Interviewer: The target is a HicB family antitoxin of a type II toxin-antitoxin system from Actinomycetes, possibly a single domain of it: MVVGRPTYTALASRDGRWWLIRVPGLGHNPEDGIYTQARKRADIEPMARELIALCLEVAMDSFDVQVELPGRS

The starting binder is a nanobody: QVQLVESGGGLVQAGGSLRLSCAVSGRTFLAMTVGWFRQAPGKEREFVATIRISIGKTLYADSVKGRFTISRDTAKNMVFLQMNSLKIEDTALYYCAVREGGPLSLSSDPSDYDYWGQGTQVTVSS

Predicted starting complex, target first:
């Protein structure tokens, strides 16, 4: 049986001068998710990747990250 | 801006215990790293412990490992430092501090922390 690479969704939204980054379904309370934040849009994916790897204690290159930027609300 | 208010300091005999609290205001507590530092008179500020809030990962100074425990309450936006087996050399002004962004590695360097509380005094008597 072959298990494919997992993909994690990182939800990013603007919160003042920060991009707030949430990865749902992980952490001590999965309902909360895990969080970090970044100053620059270009840093969203690397910060999310580091966060997921730190939380799950896995290699940075063992999964994919899908960054989702919600529409303006 | 982030505001921090420490409480729980006081006078305690060597071997005793205290629990410090840090109330953290701010929009994104779950995205923060919160640390405790201490400063005795005539000494440089010394790292005590830090916690990455949403993950729960911690780092401790060697001098406090096994005696101090950092924890958080994400519902109340609070961080705690449980201090057991207190020694005279633990006497200091204790500060909480917040790192709002930056790398996810836990840092013992005070220059990596963006906002600081006023401090709460812990005095350990013989």
């Amino acid at each position: 049986m072959v298990v494919g690479r997992p993909t994690y969704t990182a939800l990013a939204s603007r919160d003042g001068r920060w991009w707030l980054i949430r990865v749902p379904g992980l952490g001590h309370n999965p309902e909360d998710g895990i969080y970090t934040q970044a100053r620059k849009r270009a840093d969203i994916e690397p910060m999310a990747r580091e966060l997921i790897a730190l939380c799950l204690e896995v290699a940075m290159d063992s999964f994919d990250v899908q960054v989702e930027l919600p529409g303006r609300s | 801006q982030v505001q921090l208010v420490e409480s729980g300091g006081g006078l305690v005999q060597a071997g005793g215990s205290l629990r410090l609290s840090c109330a953290v205001s701010g929009r994104t507590f779950l995205a923060m790293t919160v640390g405790w530092f201490r400063q005795a008179p005539g000494k440089e500020r010394e790292f005590v412990a830090t916690i990455r809030i949403s993950i729960g990962k911690t780092l401790y100074a060697d001098s406090v490992k096994g005696r101090f425990t950092i924890s958080r309450d994400t519902a109340k936006n609070m961080v705690f430092l449980q201090m057991n087996s207190l020694k005279i050399e633990d006497t200091a002004l204790y500060y909480c501090a917040v790192r709002e962004g930056g790398p996810l590695s836990l840092s013992s360097d005070p220059s990596d922390y963006d906002y600081w509380g006023q401090g709460t005094q812990v005095t350990v008597s013989s």

How does it sit?

Designer: Every structure and outcome here is a computed prediction, and none comes from an assay. Numbering runs sequentially along each chain, with no antibody scheme.

The binder's loops cover a target strand, I34 to Q37, and a neighbouring helix. In CDR1, R27 forms a salt bridge with target D15, T28 hydrogen-bonds to Q37, and L30 and A31 lie along the strand. In CDR2, R52 and S54 hydrogen-bond to that strand, I55 nestles among target I34, L51, L54 and C55, and K57 pairs with E57. In CDR3, E100 rests against target W18, while L104 meets T36 and the helix.

Interviewer: What would you expect from E100L in the binder's CDR3?

Designer: Weaker predicted binding. The glutamate lies against target W18 and makes a backbone hydrogen bond to Q37, whereas leucine only grazes both. Leucine has the same backbone, so the lost bond suggests that the loop settles differently. The starting design remains the incumbent, our best so far.

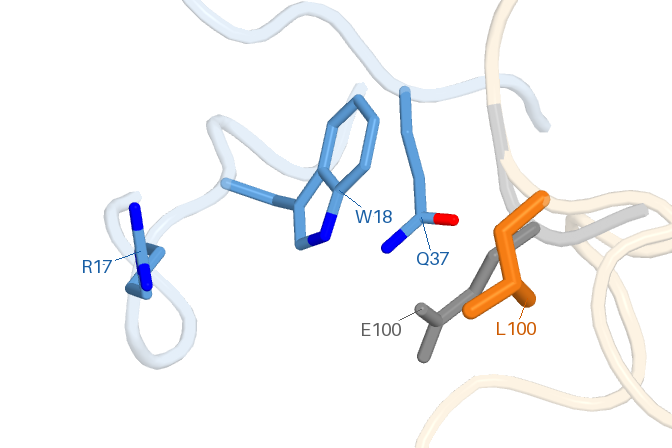
E100L near target R17, W18 and Q37, with the old side chain gray, the new one orange and target residues blue. In every panel, a dashed line is a polar contact in that particular model; the text goes by what most predictions agree on, which may be fewer bonds.

Interviewer: Does S54A, in CDR2, raise, lower or preserve binding?

Designer: It lowers predicted binding sharply. Serine fits against target I34 and Y35 and hydrogen-bonds to the Y35 backbone. With alanine, the binder has no reliable placement. Only a hydroxyl has been removed, which suggests that this bond anchors the loop.

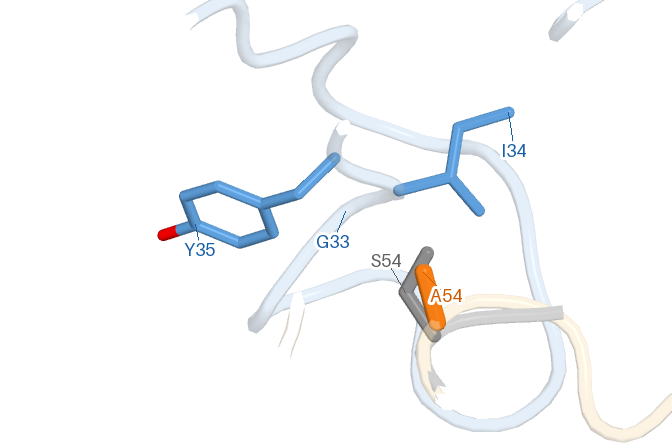
S54A beside target G33, I34 and Y35.

Interviewer: In the model, does S54A/K57R tighten or loosen the complex?

Designer: It loosens the modelled complex greatly, and the binder's position is again uncertain. Arginine could in principle keep lysine's salt bridge to target E57, but it does not make up for the missing serine. Since S54A alone fares so poorly, we learn little about K57R.

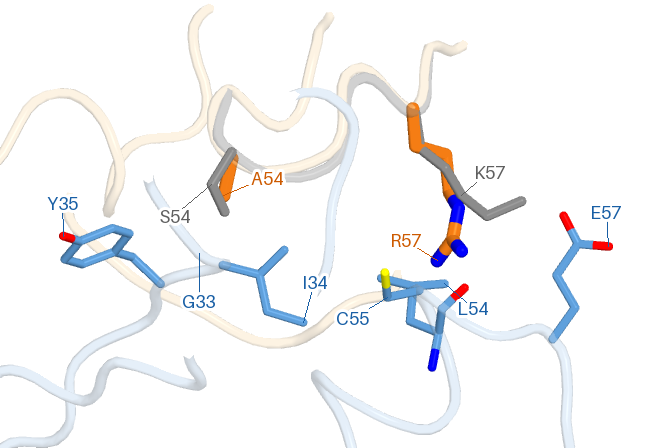
S54A/K57R laid onto the earlier design's pose, near target I34, Y35, L54 and E57.

Interviewer: What should we expect from L30Y/S54G?

Designer: Much weaker computed binding, with no dependable pose. Both original residues touch target Y35. Tyrosine adds bulk in CDR1, while glycine removes the hydroxyl and makes CDR2 more flexible. Losing the serine may be enough, but the two effects cannot be separated.

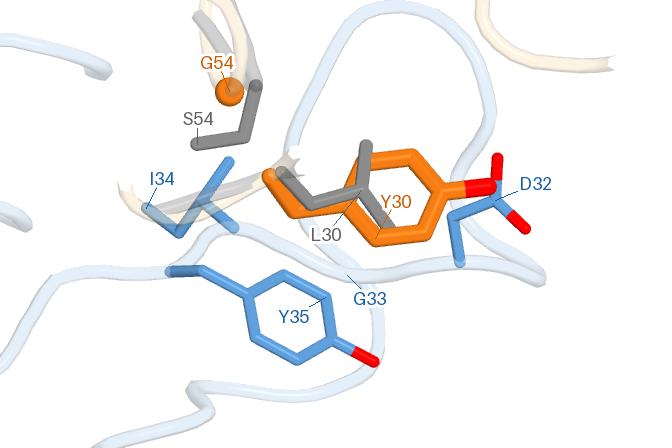
L30Y/S54G laid onto the earlier design's pose, beside target D32 through Y35.

Interviewer: Is binding raised, lowered or preserved by G101E/G102A in CDR3?

Designer: It is roughly preserved in the prediction. The glycines only brush target W18 and M47. The new glutamate leans on W18, and the alanine skims T36 and M47. Binder T28 gains contact with Q37, but L104 loses its contact with L51 and its backbone bond to E50. The gains and losses may cancel, and the incumbent stays.

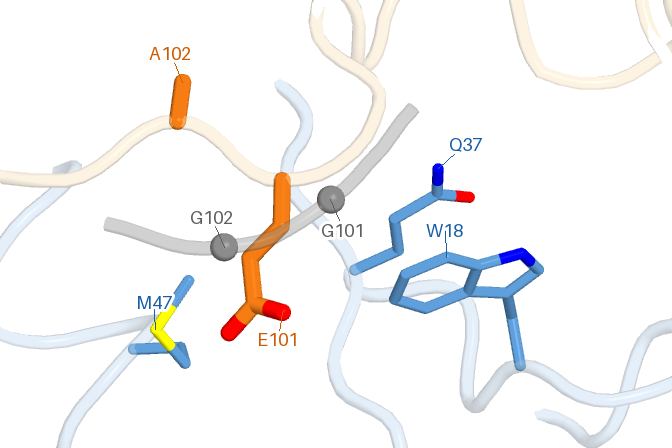
G101E/G102A near target W18, Q37 and M47.

Interviewer: Does I55L/Y115R make the complex tighter or looser?

Designer: Tighter, in the model, so this mutant becomes the incumbent. Leucine at 55 touches the same hydrophobic patch as isoleucine: target I34, L51, L54 and C55. In CDR3, Y115 only grazes target R17, and its replacement has no lasting contact. The contacts don't explain the gain, and neither mutation can take sole credit.

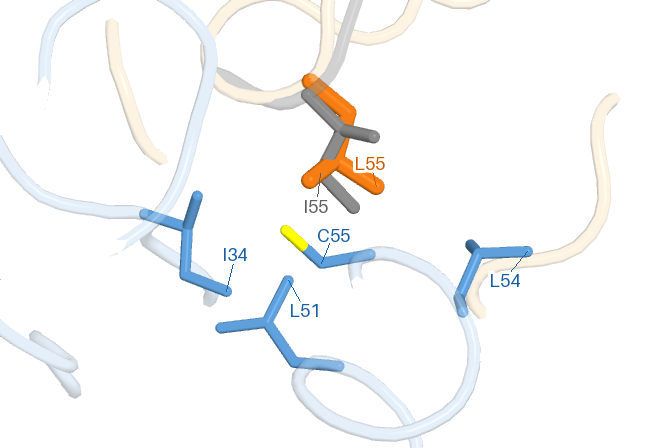
I55L among target I34, L51, L54 and C55.

Interviewer: What would you expect if that incumbent takes S54L?

Designer: Far weaker predicted binding. The serine's hold on target I34 and Y35 gives way to a binder with no clear placement. Leucine's side chain cannot hydrogen-bond to the strand and may also crowd it, so extra hydrophobic surface seems no substitute.

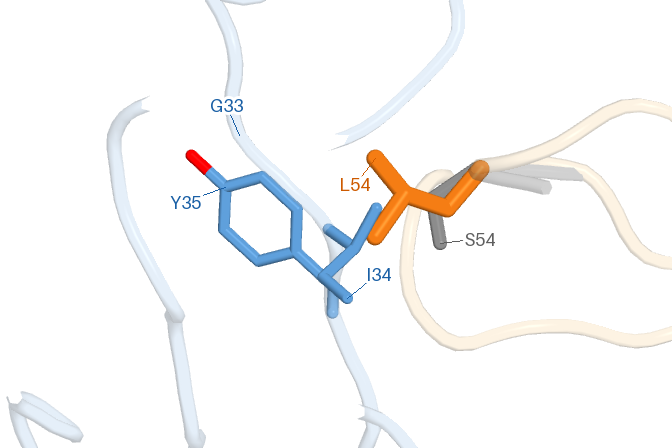
S54L laid onto the earlier design's pose, beside target G33, I34 and Y35.

Interviewer: Does L55I/R99K raise binding, lower it or leave it alone?

Designer: It raises predicted binding, and both mutations are carried forward with R115. The restored isoleucine meets the same patch, and CDR3 position 99 has no steady target contact as either arginine or lysine. Elsewhere, binder K57 now nestles against E57, and L104 gains contact with T36. Lysine might adjust the loop indirectly, but the mutations come together, so the cause stays open.

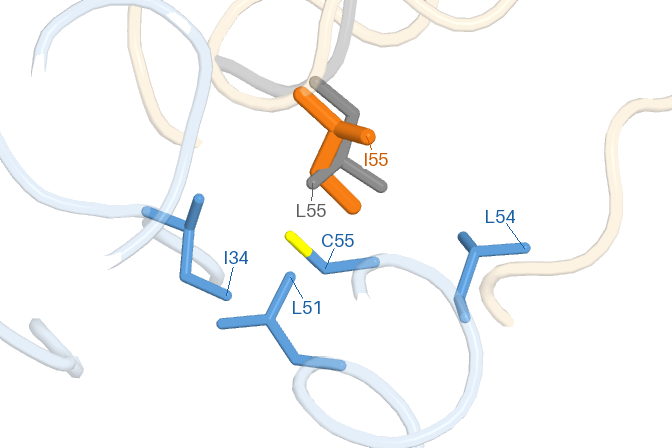
L55I among target I34, L51, L54 and C55.

Interviewer: Does the model tighten or loosen with S54A/K57L?

Designer: The modelled complex loosens greatly and has no trustworthy pose. The serine's bond to target Y35 goes, and leucine cannot reproduce K57's salt bridge with E57. Alanine at 54 is damaging by itself, so the value of the salt bridge remains unknown.

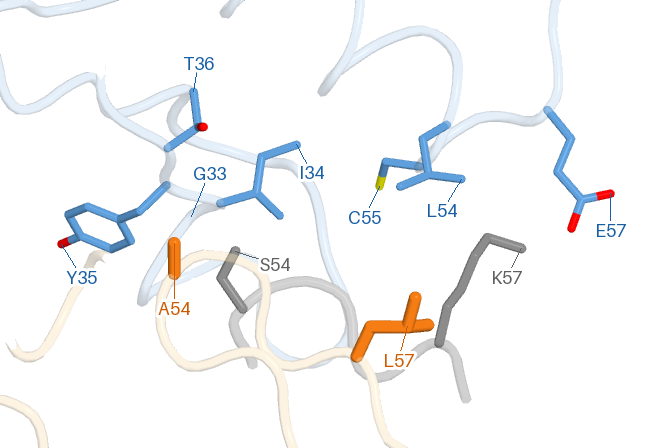
S54A/K57L near target Y35, L54, C55 and E57.

Interviewer: What do you expect of A31L/S54F?

Designer: Much weaker binding is predicted, and the binder's placement is unresolved. A31 sits close against target Y35, T36 and Q37, with S54 further along the same strand. Both replacements are bulkier and could push the strand away, and phenylalanine also lacks the hydroxyl. Neither effect is isolated.

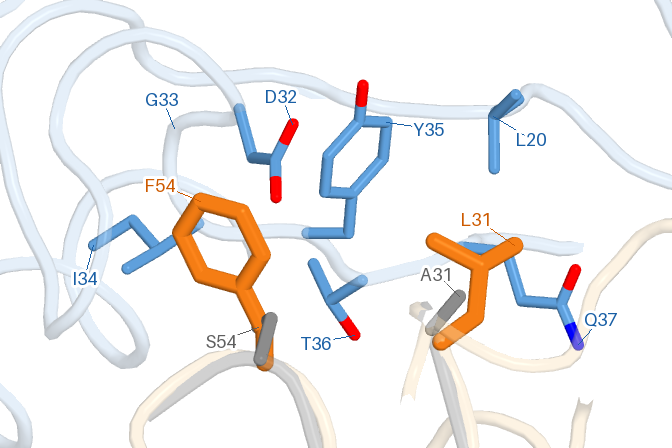
A31L/S54F laid onto the earlier design's pose, near target L20 and D32 through Q37.

Interviewer: Would R52L, in CDR2, raise, lower or preserve binding?

Designer: It raises predicted binding and gives us a new incumbent. Arginine hydrogen-bonds to target T36 and the Y35 backbone, while leucine just brushes target L54. In CDR3, however, L104 now reaches target L54, and S105 gains a backbone bond to E50. There are costs too: I55 loses L51, K57 lies less closely against E57, and R115 approaches the like-charged R17.

Perhaps removing a long, charged side chain lets CDR3 settle against the helix. Burying a charge is costly, and hydrogen bonds do not always repay that cost.

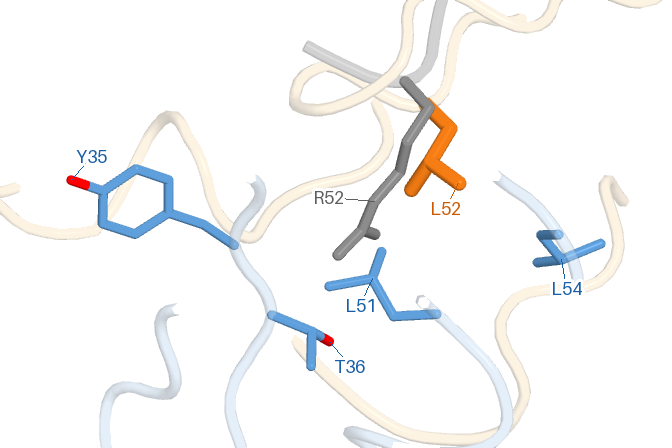
R52L near target Y35, T36, L51 and L54.

Interviewer: Is the complex tighter or looser with G101N?

Designer: Looser, as modelled. Asparagine rests against target W18, which glycine hardly reaches, so the contacts don't account for the loss. The earlier mutant with glutamate here also gains that contact without improving. More contact at this position brings no evident benefit, and glycine stays.

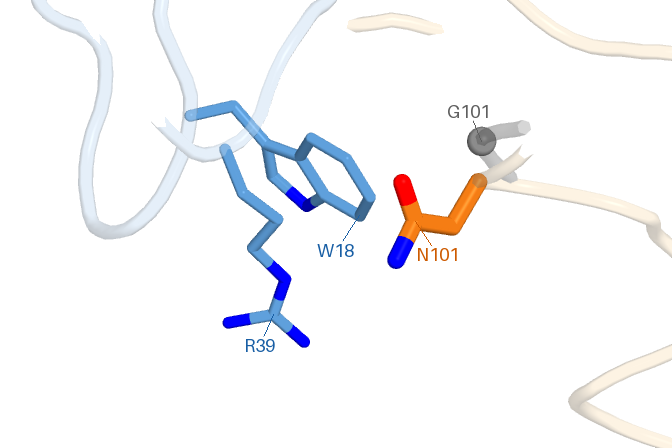
G101N near target W18 and R39.

Interviewer: What would you expect from T28Y in CDR1?

Designer: Weaker computed binding. Threonine touches target L20 and Q37 and hydrogen-bonds to Q37. Tyrosine keeps L20, but trades Q37 for contact and a hydrogen bond with D15. That looks like a poor exchange, perhaps because the short threonine ties CDR1 to the central strand.

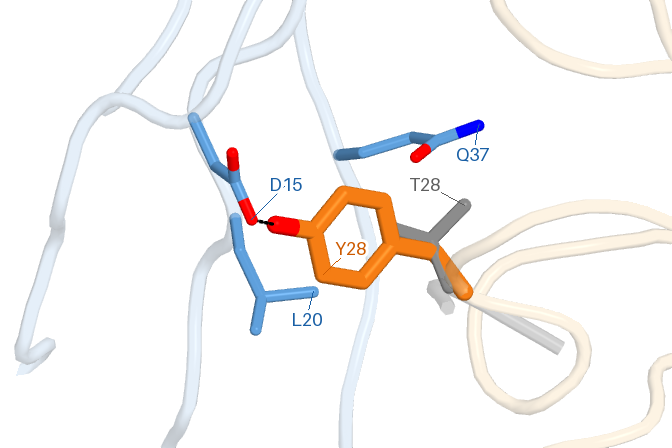
T28Y among target D15, L20 and Q37.

Interviewer: Does S54I raise, lower or preserve binding?

Designer: It lowers predicted binding steeply. In this incumbent, serine still touches target Y35 and bonds to its backbone. With isoleucine, no convincing pose emerges. Both smaller and larger replacements do badly, which points to the missing hydroxyl more than to size alone.

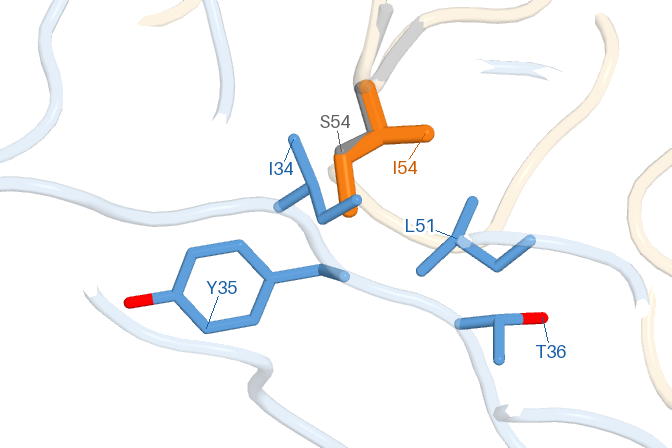
S54I laid onto the earlier design's pose, near target I34, Y35, T36 and L51.

Interviewer: Does S54A/I55A tighten or loosen things?

Designer: It loosens the modelled complex considerably. Binder position 54 leaves Y35 and meets target L54 instead. Position 55 gives up I34 and C55 and only skims target L54. Further away, T28 and A31 lose their respective bond and contact with Q37, and E100 loses the salt bridge it makes with R17 in the incumbent. The binder appears to shift, though I55A's share of the damage is unknown.

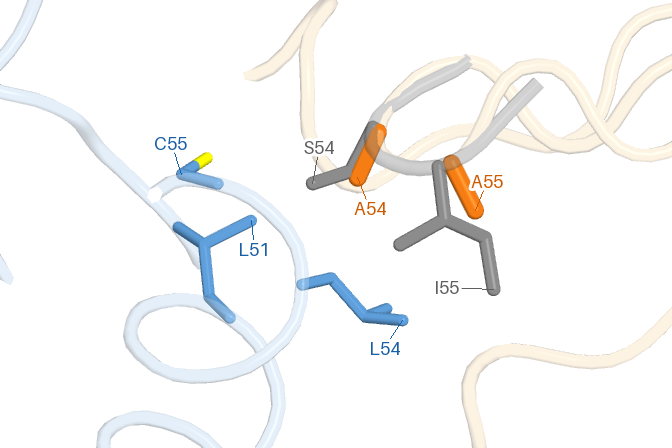
S54A/I55A near target L51, L54 and C55, with the old binder laid onto the new pose.

Interviewer: What is the expectation for A31P in CDR1?

Designer: Far weaker predicted binding. Proline keeps alanine's contacts with target T36 and Q37 and adds L20 and Y35. Yet the T28 bond to Q37 and the E100 salt bridge to R17 both disappear, even as R115's unfavorable closeness to R17 ends. The rigid ring may distort the loop or wedge it out of position.

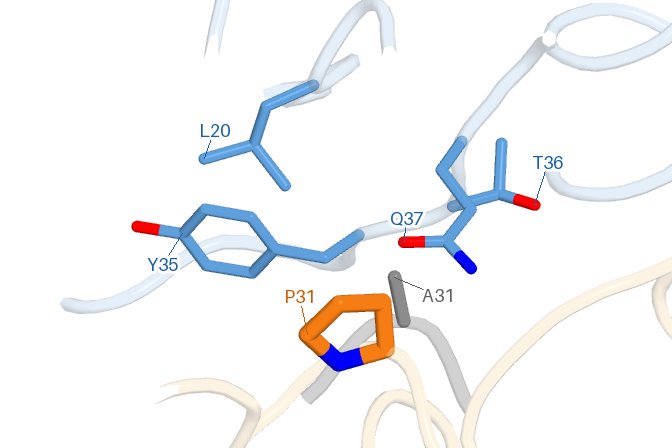
A31P among target L20, Y35, T36 and Q37.

Interviewer: Is binding raised, lowered or preserved with E100Y?

Designer: It is greatly lowered in the prediction. Tyrosine still lies against target W18 but lacks glutamate's salt bridge to R17 and its backbone bond to Q37. T28 also loses its bond to Q37, and R115 no longer sits close to R17. As with leucine, an uncharged replacement seems to unsettle this part of the interface.

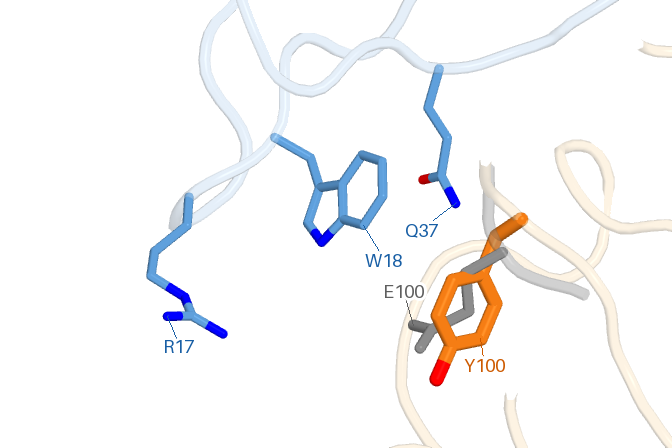
E100Y near target R17, W18 and Q37.

Interviewer: Which design comes out best overall?

Designer: The one carrying R52L/R99K/Y115R. Its predicted binding is far better than the starting design's, and its interface is modelled with confidence. Its sequence is: QVQLVESGGGLVQAGGSLRLSCAVSGRTFLAMTVGWFRQAPGKEREFVATILISIGKTLYADSVKGRFTISRDTAKNMVFLQMNSLKIEDTALYYCAVKEGGPLSLSSDPSDYDRWGQGTQVTVSS

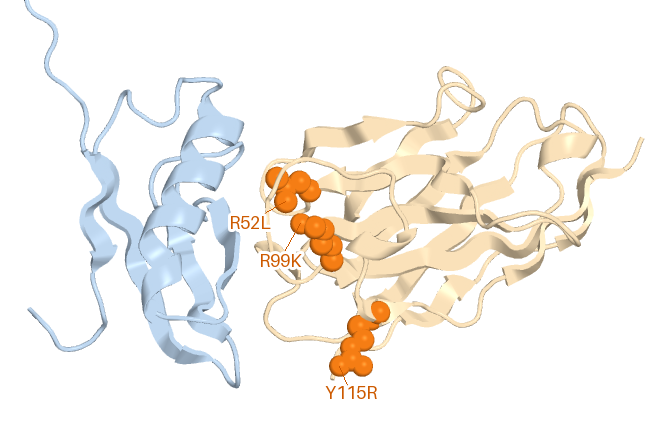
The final complex, with the target pale blue, the binder pale orange and side chains that differ from the start as orange spheres.

Interviewer: So what does this target want from a binder?

Designer: The predictions favor a close, polar fit along the target strand from I34 to Q37. Above all, they favor serine at binder position 54, bonded to the Y35 backbone. They also favor a short hydrogen-bonding threonine at 28, a small alanine at 31, and glutamate at 100, which engages target R17, W18 and Q37.

Against the helix, the favored design has hydrophobic side chains at 55 and 104, backbone bonds from L104 and S105 to target E50, and leucine in place of arginine at 52. Binder R27 and K57 complement target D15 and E57, though their importance is not isolated, and neither is that of K99 or R115.

The predictions argue against replacing S54, losing the acid at 100, or introducing proline at 31, tyrosine at 28 or asparagine at 101. Added contact is a poor guide here, especially when it costs the hydrogen bonds to the target's strand.